# Reading the interface between a minibinder and YxlF

The surface this binder covers on the putative ABC transporter ATP-binding protein YxlF centres on a loop containing prolines and leucines and the helix that follows it. Aromatic residues lie nearby, and exposed backbone offers partners for hydrogen bonds. The binder has 69 residues, with a long opening loop and three helices.

Target sequence: MDFPLQVDNLTKVYGRQRGIDGASFTVRPGRIVGLLGPNGSGKSTTLHCITGYHRLSSGGITIAGHPHDTAAAKNRLGFLPDDLPLPESLSGRELLMLHAHLRPGLDLAAAYDLFDVFDLADHLDKYVGDYSHGMKRKLQLVLATAHRPRLLVLDEPLRGLDPEAAILMNTVIERSAGAGNGVLIATHDLFAAERGCDEVVIVSEGRVVTQGAPAELLERHRAANLEALFLALTGIGTGLERKLQHLTHTLDPDRIDPVATEVSGGIS

Starting binder: SDDRIPPPDPDLKWTAEEQARIKRFPRDNDAAERSGGPDAAARIERLKREWTAAMRATPESKRRFDLLP

Predicted structure:
Amino acid sequence: MDFPLQVDNLTKVYGRQRGIDGASFTVRPGRIVGLLGPNGSGKSTTLHCITGYHRLSSGGITIAGHPHDTAAAKNRLGFLPDDLPLPESLSGRELLMLHAHLRPGLDLAAAYDLFDVFDLADHLDKYVGDYSHGMKRKLQLVLATAHRPRLLVLDEPLRGLDPEAAILMNTVIERSAGAGNGVLIATHDLFAAERGCDEVVIVSEGRVVTQGAPAELLERHRAANLEALFLALTGIGTGLERKLQHLTHTLDPDRIDPVATEVSGGIS
Amino acid sequence: SDDRIPPPDPDLKWTAEEQARIKRFPRDNDAAERSGGPDAAARIERLKREWTAAMRATPESKRRFDLLP
Repeated sequence: MDFPLQVDNLTKVYGRQRGIDGASFTVRPGRIVGLLGPNGSGKSTTLHCITGYHRLSSGGITIAGHPHDTAAAKNRLGFLPDDLPLPESLSGRELLMLHAHLRPGLDLAAAYDLFDVFDLADHLDKYVGDYSHGMKRKLQLVLATAHRPRLLVLDEPLRGLDPEAAILMNTVIERSAGAGNGVLIATHDLFAAERGCDEVVIVSEGRVVTQGAPAELLERHRAANLEALFLALTGIGTGLERKLQHLTHTLDPDRIDPVATEVSGGIS
Repeated sequence: SDDRIPPPDPDLKWTAEEQARIKRFPRDNDAAERSGGPDAAARIERLKREWTAAMRATPESKRRFDLLP
């Protein structure tokens, strides 16, 4: 039984500092897994090791039963990065044709249908440099999915999308999982993950701090929602609580501002 | 820090030569397929390997190539 993704004791260090330390998790067939954490937690490092952008320091990664740094694994992977410049002197059609020649099993008819759905059909022969940011994201999604990958990896997929594009993106995610493929979504949007992911992997300061189905994690930890759980597990809650106490004190309408009343009150 | 010390952001701007290679590859591959013959599959695989090696010739170009969707 080949898992879409298996990550085993993944460690990546950058000189004296760790990007991710001993991360282990899986994405099973048909599951949507959220990789959650604040900026600086290890999310991007984890994705870049999975895609082969960075060489891992130790551990192992397999994609659909293949070592992640092989052509077999890469042919079964679709990757939507957070912010990647495209070749701007090429048209969308030229990029699709490249993808069709490099990716076994690419469904050109489905790719053109997706261009229609995303309102890109009239722009296929325009230079990508003339695409808006939203158009570039839609193009990247088509290119990441047209070969029907066993694993779809999405880095902050909803960032910067208008509501229609976000609905279409979520539909692609759900249909990919519904077809039996694995989906990994890196995000710091805890509310979206609680509603949309079958399982979550929470990362803080370069380590996996918990993982499981959101409902099970909330019950086990007696947390009201994923945000509350996240704040409790990551230690961010302590610092935030101090800031909230200060803010509440500063904004208290019954509080007499010592600076504002000091001149009239005859400060000692 | 942000993913501890994030790796240096490489120059991700595609060169004119790389874009030209991308434009030519589907055409060259289609021509190899149309010529046929008993060694067609092997010639196509060699074309892909040579093209891939050219696209990955430097650390910067390798990074850009590996991030294609």

Every structure and every change in binding described here is computed, and none is measured. Mutations are always in the binder, and each variant is made from and compared with the working design, the best one so far.

## p.Asp9Ile

Asp9, in the binder's opening loop, has no lasting contact with the target. What happens when hydrophobic isoleucine takes its place?

Prediction: Computed binding stays about level, and the starting binder remains the working design. Ile9 rests against target Tyr53, but that contact apparently adds too little to matter.

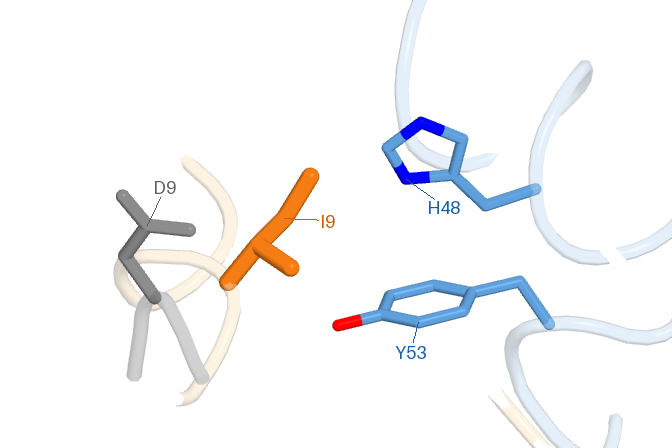
The p.Asp9Ile site with target His48 and Tyr53, showing the old side chain in gray, the new one in orange and target residues in blue. Each close-up shows one of several predicted models, with close polar atoms joined by dashes; the discussion ignores those that don't recur across predictions.

## p.Pro10Lys/p.Asn29Val

Pro10, in the same loop, has no regular partner on the target, while Asn29 in the first helix lies against target His101. How do lysine and valine fare together?

Prediction: Computed binding goes up, and both mutations enter the working design. Lys10 finds no steady partner, Val29 still meets target His101, and binder Phe25 gains contact with target Leu98. Valine may suit the histidine ring better than a polar amide does, but neither mutation can be credited alone.

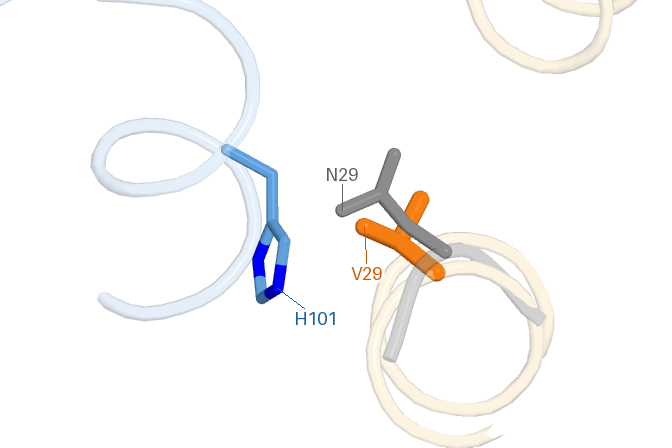
The p.Asn29Val site beside target His101.

## p.Asp3Phe/p.Pro69His

In the working design, loop residue Asp3 holds no steady contact. Pro69, at the binder's far end, touches target Leu84, Gln140, Leu143 and Ala144, and its backbone hydrogen-bonds to target His99 and Arg103. What does an aromatic ring at each end do?

Prediction: Computed binding hardly changes, so neither mutation is kept. The binder shifts, placing Phe3 against target Arg18, Gly19, Glu205 and Gly206. His69 meets target Leu102 and retains the bond to Arg103. The new contacts may simply offset those given up.

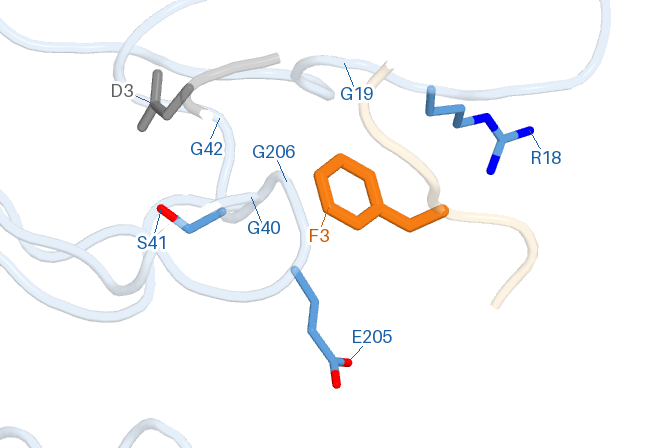
The p.Asp3Phe site near target Arg18, Gly19, Glu205 and Gly206, with the old binder overlaid on the new pose.

## p.Pro69Asp

Pro69 offers the target both a nonpolar ring and backbone hydrogen bonds. Does it matter if the chain ends in aspartate instead?

Prediction: Computed binding is much the same, and proline stays. Asp69 keeps the backbone bond to target Arg103 but loses the proline's packing, while binder Leu68 takes over the bond to target His99. The tail seems able to compensate by rearranging.

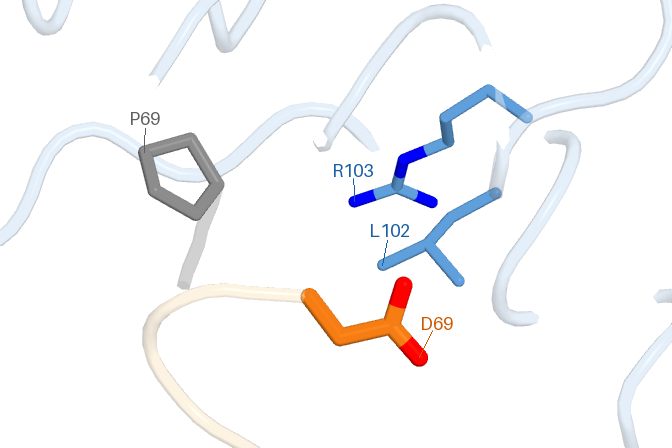
The p.Pro69Asp site with target Leu102 and Arg103, the old binder overlaid on the new pose.

## p.Arg63Trp

Arg63, in the binder's third helix, leans on target Tyr53. What if tryptophan faces that tyrosine?

Prediction: Computed binding goes down sharply, and arginine is retained. The variant cannot be placed reliably on the target, so its contacts offer no explanation. Possibly a broad, rigid ring cannot fit where a flexible chain does.

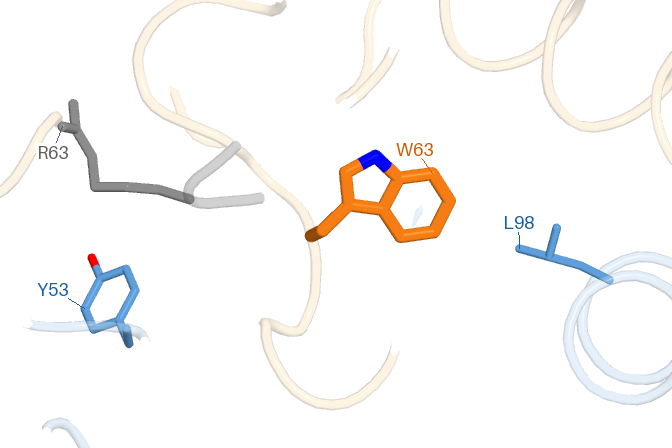
The p.Arg63Trp site with target Tyr53 and Leu98, the variant overlaid on the earlier pose.

## p.Gln19Leu

Gln19, in the first helix, sits against target Pro87 and Ser89. It hydrogen-bonds to the backbone of target Glu88 and Ser89, and to the serine's side chain. How does leucine, similar in size but nonpolar, compare?

Prediction: Computed binding goes down a long way, so Gln19 stays. No dependable arrangement of the complex emerges. Leucine's side chain cannot form hydrogen bonds, and their loss probably removes an anchor on the target loop.

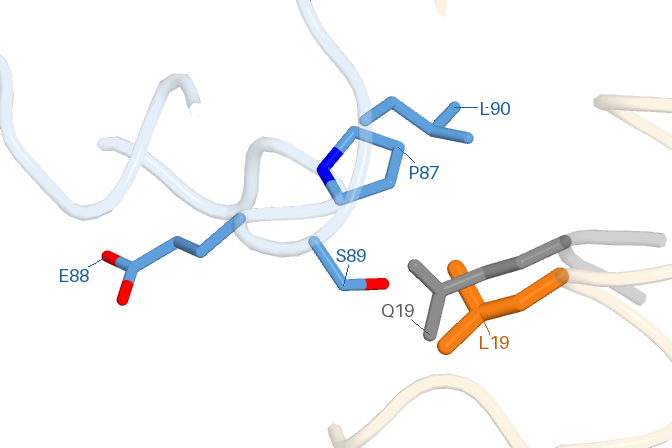
The p.Gln19Leu site with target Pro87, Glu88, Ser89 and Leu90.

## p.Val29Asp

Val29 lies against target His101 from the first helix. What follows when aspartate brings a negative charge to that ring?

Prediction: Computed binding goes down steeply, and valine remains. The binder's position becomes uncertain. Since neutral asparagine and valine are both accommodated here, the likely difficulty is the cost of partly burying a charge.

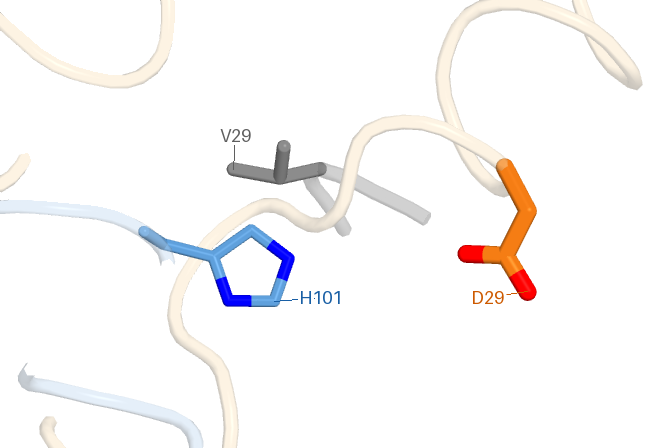
The p.Val29Asp site with target His101, the variant overlaid on the earlier pose.

## p.Leu12Trp/p.Lys23Glu

Leu12, in the opening loop, touches target Pro85, and Lys23, in the first helix, lies along target Leu90 and Glu94. What comes of enlarging one and reversing the charge of the other?

Prediction: Computed binding goes down by a wide margin, and the pair is set aside. The complex has no trustworthy pose to inspect. Glu23 might repel target Glu94, or Trp12 might crowd the target loop, but the two effects cannot be separated.

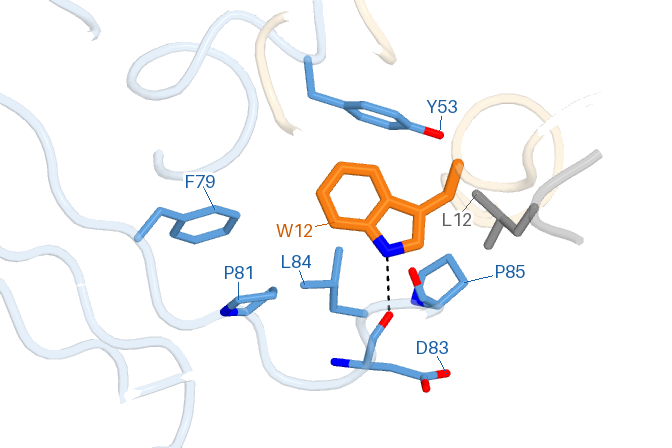
The p.Leu12Trp site among target Tyr53, Phe79, Pro81, Leu84 and Pro85.

## p.Asp9Ile, alongside Lys10 and Val29

Asp9 still lacks a steady partner, but the working design now carries Lys10 next door as well as Val29. What does isoleucine do in this setting?

Prediction: This time computed binding goes up, and Ile9 is carried forward. It nestles among target His48, Tyr53, Pro81 and Leu84, while the backbone of binder Pro7 gains a hydrogen bond to that tyrosine. Perhaps losing the rigid Pro10 lets the loop seat isoleucine more fully. A mutation that looks neutral in one sequence need not be neutral in another.

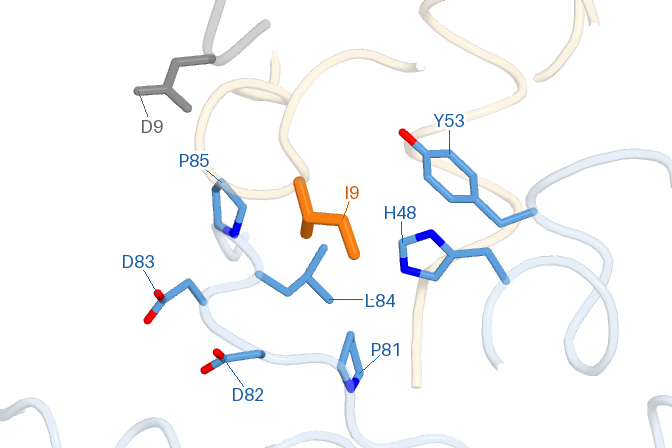
The p.Asp9Ile site with target His48, Tyr53, Pro81 and Leu84, the old binder overlaid on the new pose.

## p.Ile9Phe

Ile9 now occupies the patch formed by target His48, Tyr53, Pro81 and Leu84. How does the larger phenylalanine compare?

Prediction: Computed binding holds roughly steady, and isoleucine stays. Phe9 keeps those partners and reaches target Phe79, but binder Leu67 loses its own contact with that residue. The patch appears to accept either hydrophobic side chain, with gains balanced by losses.

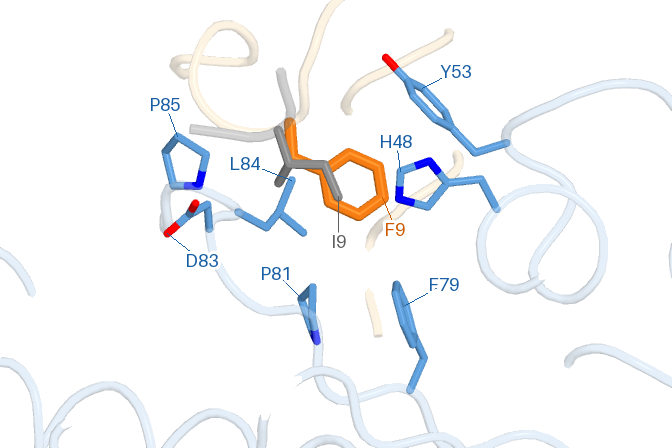
The p.Ile9Phe site with target His48, Tyr53, Phe79, Pro81 and Leu84.

## p.Gln19Arg/p.Arg27Pro

Gln19 hydrogen-bonds to target Glu88 and Ser89 and touches Pro87 and Leu90. Further along the binder's first helix, Arg27 forms a salt bridge with target Glu94. What happens with arginine at 19 and proline at 27?

Prediction: Computed binding goes down, and neither mutation is adopted. Arg19 bonds to target Ser89 but loses the bonds to the target backbone, and Pro27 makes no lasting contact. The lost hydrogen bonds, the missing salt bridge and proline's strain on a helix could all contribute.

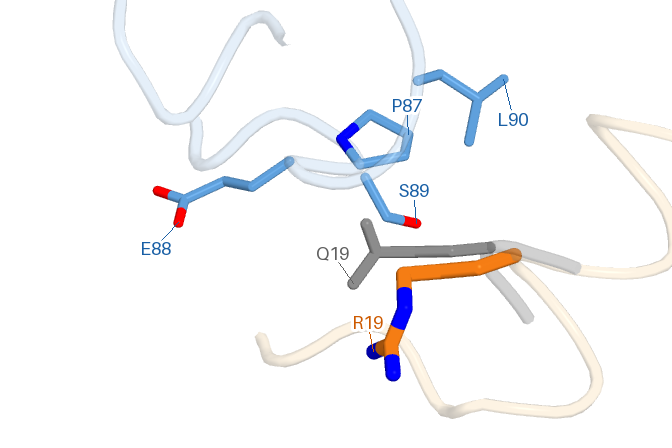
The p.Gln19Arg site with target Pro87, Glu88, Ser89 and Leu90.

## p.Trp51Phe

Trp51, in the second helix, covers target Leu98 and Leu102. What is the effect of a smaller aromatic ring?

Prediction: Computed binding goes up, and Phe51 joins the working design. It touches the same leucines, while binder Ile22 loses contact with target Pro87, so the contacts do not explain the gain. A compact, wholly nonpolar ring may fit more comfortably.

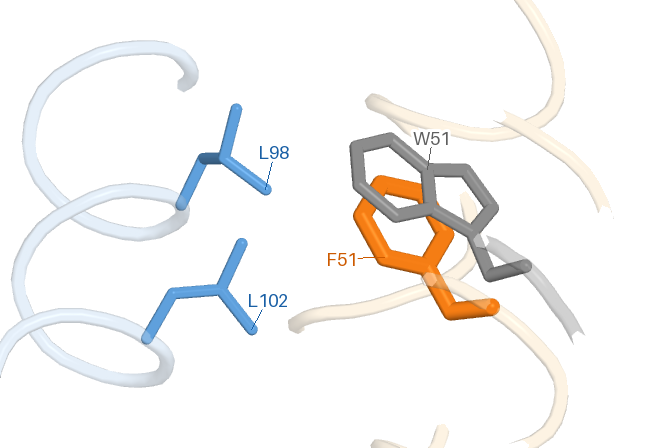
The p.Trp51Phe site with target Leu98 and Leu102.

## p.Lys23Tyr

Lys23 runs along target Leu90 and Glu94 and hydrogen-bonds to the backbone of target Ser89. How does tyrosine behave at this point on the first helix?

Prediction: Computed binding goes down heavily, so lysine is kept. Tyr23 only grazes target Ser89 and Leu90, and binder Gln19 loses its hold on target Pro87 and the Glu88 backbone. Lysine's slender chain and positive tip probably suit a site between a leucine and a glutamate better than a stiff, neutral ring does.

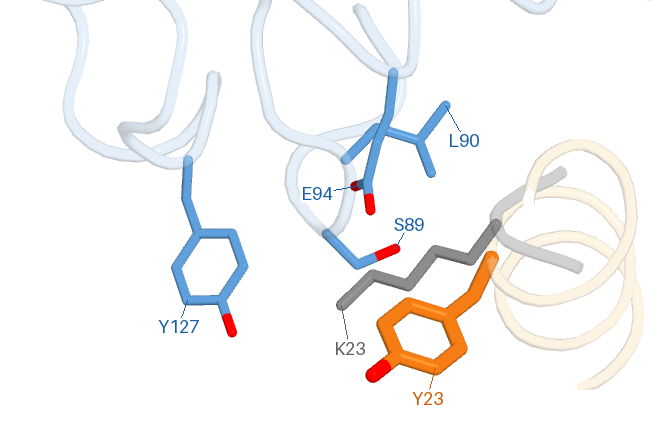
The p.Lys23Tyr site with target Ser89, Leu90, Glu94 and Tyr127.

## p.Trp14Leu

Trp14, in the opening loop, rests on target Leu86 and Pro87 and hydrogen-bonds to the backbone of target Pro85. What happens when leucine replaces it?

Prediction: Computed binding goes down, and tryptophan remains. The binder shifts, with Leu14 against target Pro87 and Leu90, and binder Pro7 loses its bond to target Tyr53. Tryptophan likely positions the loop by combining a broad face with a hydrogen-bond donor, both of which leucine's side chain lacks.

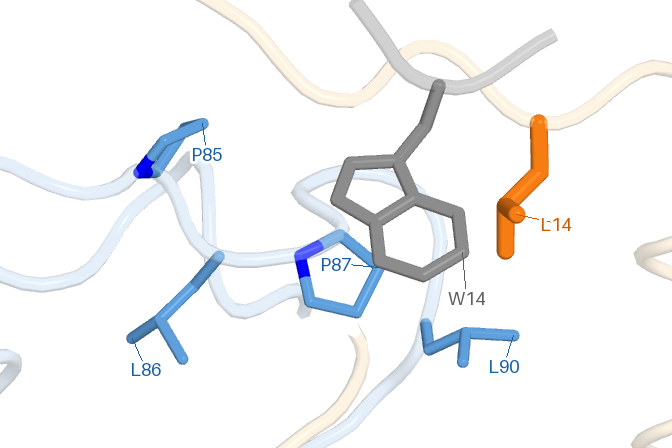
The p.Trp14Leu site with target Pro85, Leu86, Pro87 and Leu90.

## p.Pro69Val

The terminal Pro69 now touches target Gln140, Leu143 and Ala144, with backbone bonds to target His99 and Arg103. What does valine do here?

Prediction: Computed binding goes up, and Val69 is kept. It settles on target Leu98 and Leu102 and preserves the bond to Arg103. Binder Leu68 gains contact with target Pro87 and Leu95, and binder Lys23 forms a salt bridge with target Glu94. A branched, nonpolar side chain probably suits the leucines better than histidine or aspartate, and leaves the backbone freer than proline.

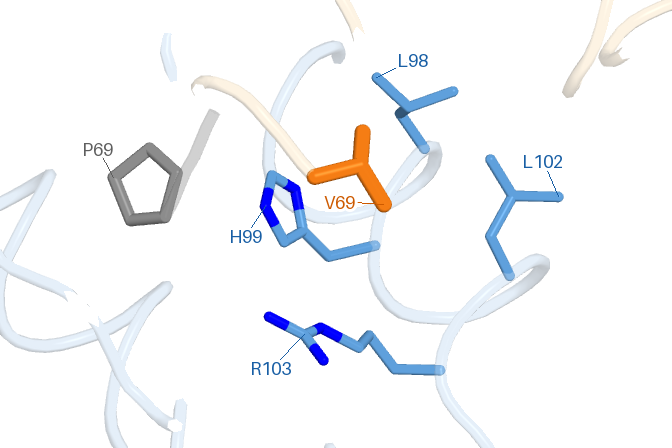
The p.Pro69Val site with target Leu98, His99, Leu102 and Arg103, the old binder overlaid on the new pose.

## p.Phe25Gln

Phe25, in the first helix, lies across target Leu98, His101 and Leu102. How does glutamine fare there?

Prediction: Computed binding goes down, and phenylalanine stays. Gln25 merely brushes target Leu98 and His101, which suggests that a narrow polar chain cannot cover this largely hydrophobic surface.

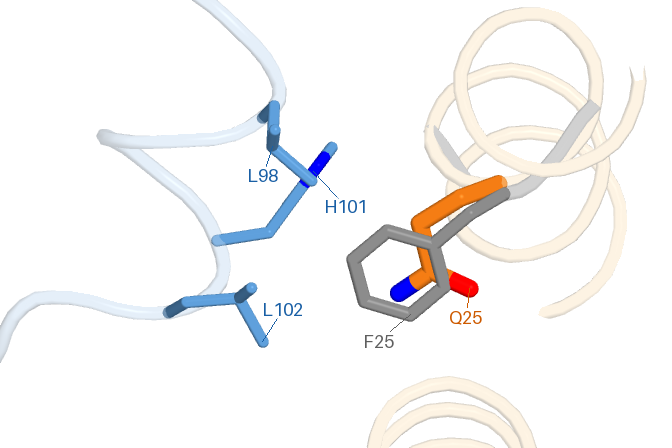
The p.Phe25Gln site with target Leu98, His101 and Leu102.

## What this surface asks of a binder

The best design overall carries p.Asp9Ile/p.Pro10Lys/p.Asn29Val/p.Trp51Phe/p.Pro69Val. Its computed binding is far above that of the starting binder, and its interface is predicted with confidence.

Final binder: SDDRIPPPIKDLKWTAEEQARIKRFPRDVDAAERSGGPDAAARIERLKREFTAAMRATPESKRRFDLLV

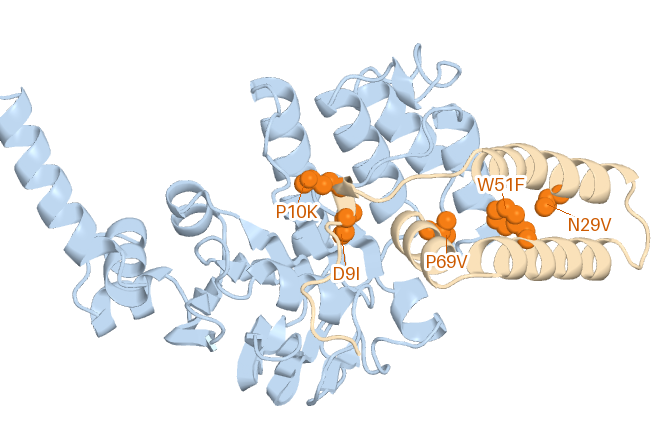
The whole final complex, with the target in pale blue, the binder in pale orange and side chains that differ from the start as orange spheres.

The predictions favor nonpolar cover for target Leu98, His101 and Leu102, supplied by binder Phe25, Val29, Phe51 and Val69. They also favor isoleucine or phenylalanine at binder position 9, against the patch around target Tyr53, at least when Lys10 and Val29 are present.

Along the target stretch from Pro85 to Glu94, they favor precise polar contacts. Binder Trp14 and Gln19 bond to exposed backbone, while binder Lys23 and Arg27 offer positive charge to target Glu94, although Arg27 is never varied alone.

The predictions argue against removing those hydrogen bonds, and against giving the binder tyrosine at 23, glutamine at 25, aspartate at 29 or tryptophan at 63. Added bulk alone brings no computed gain. What they favor is a well-fitted hydrophobic surface with the hydrogen bonds to the target loop intact.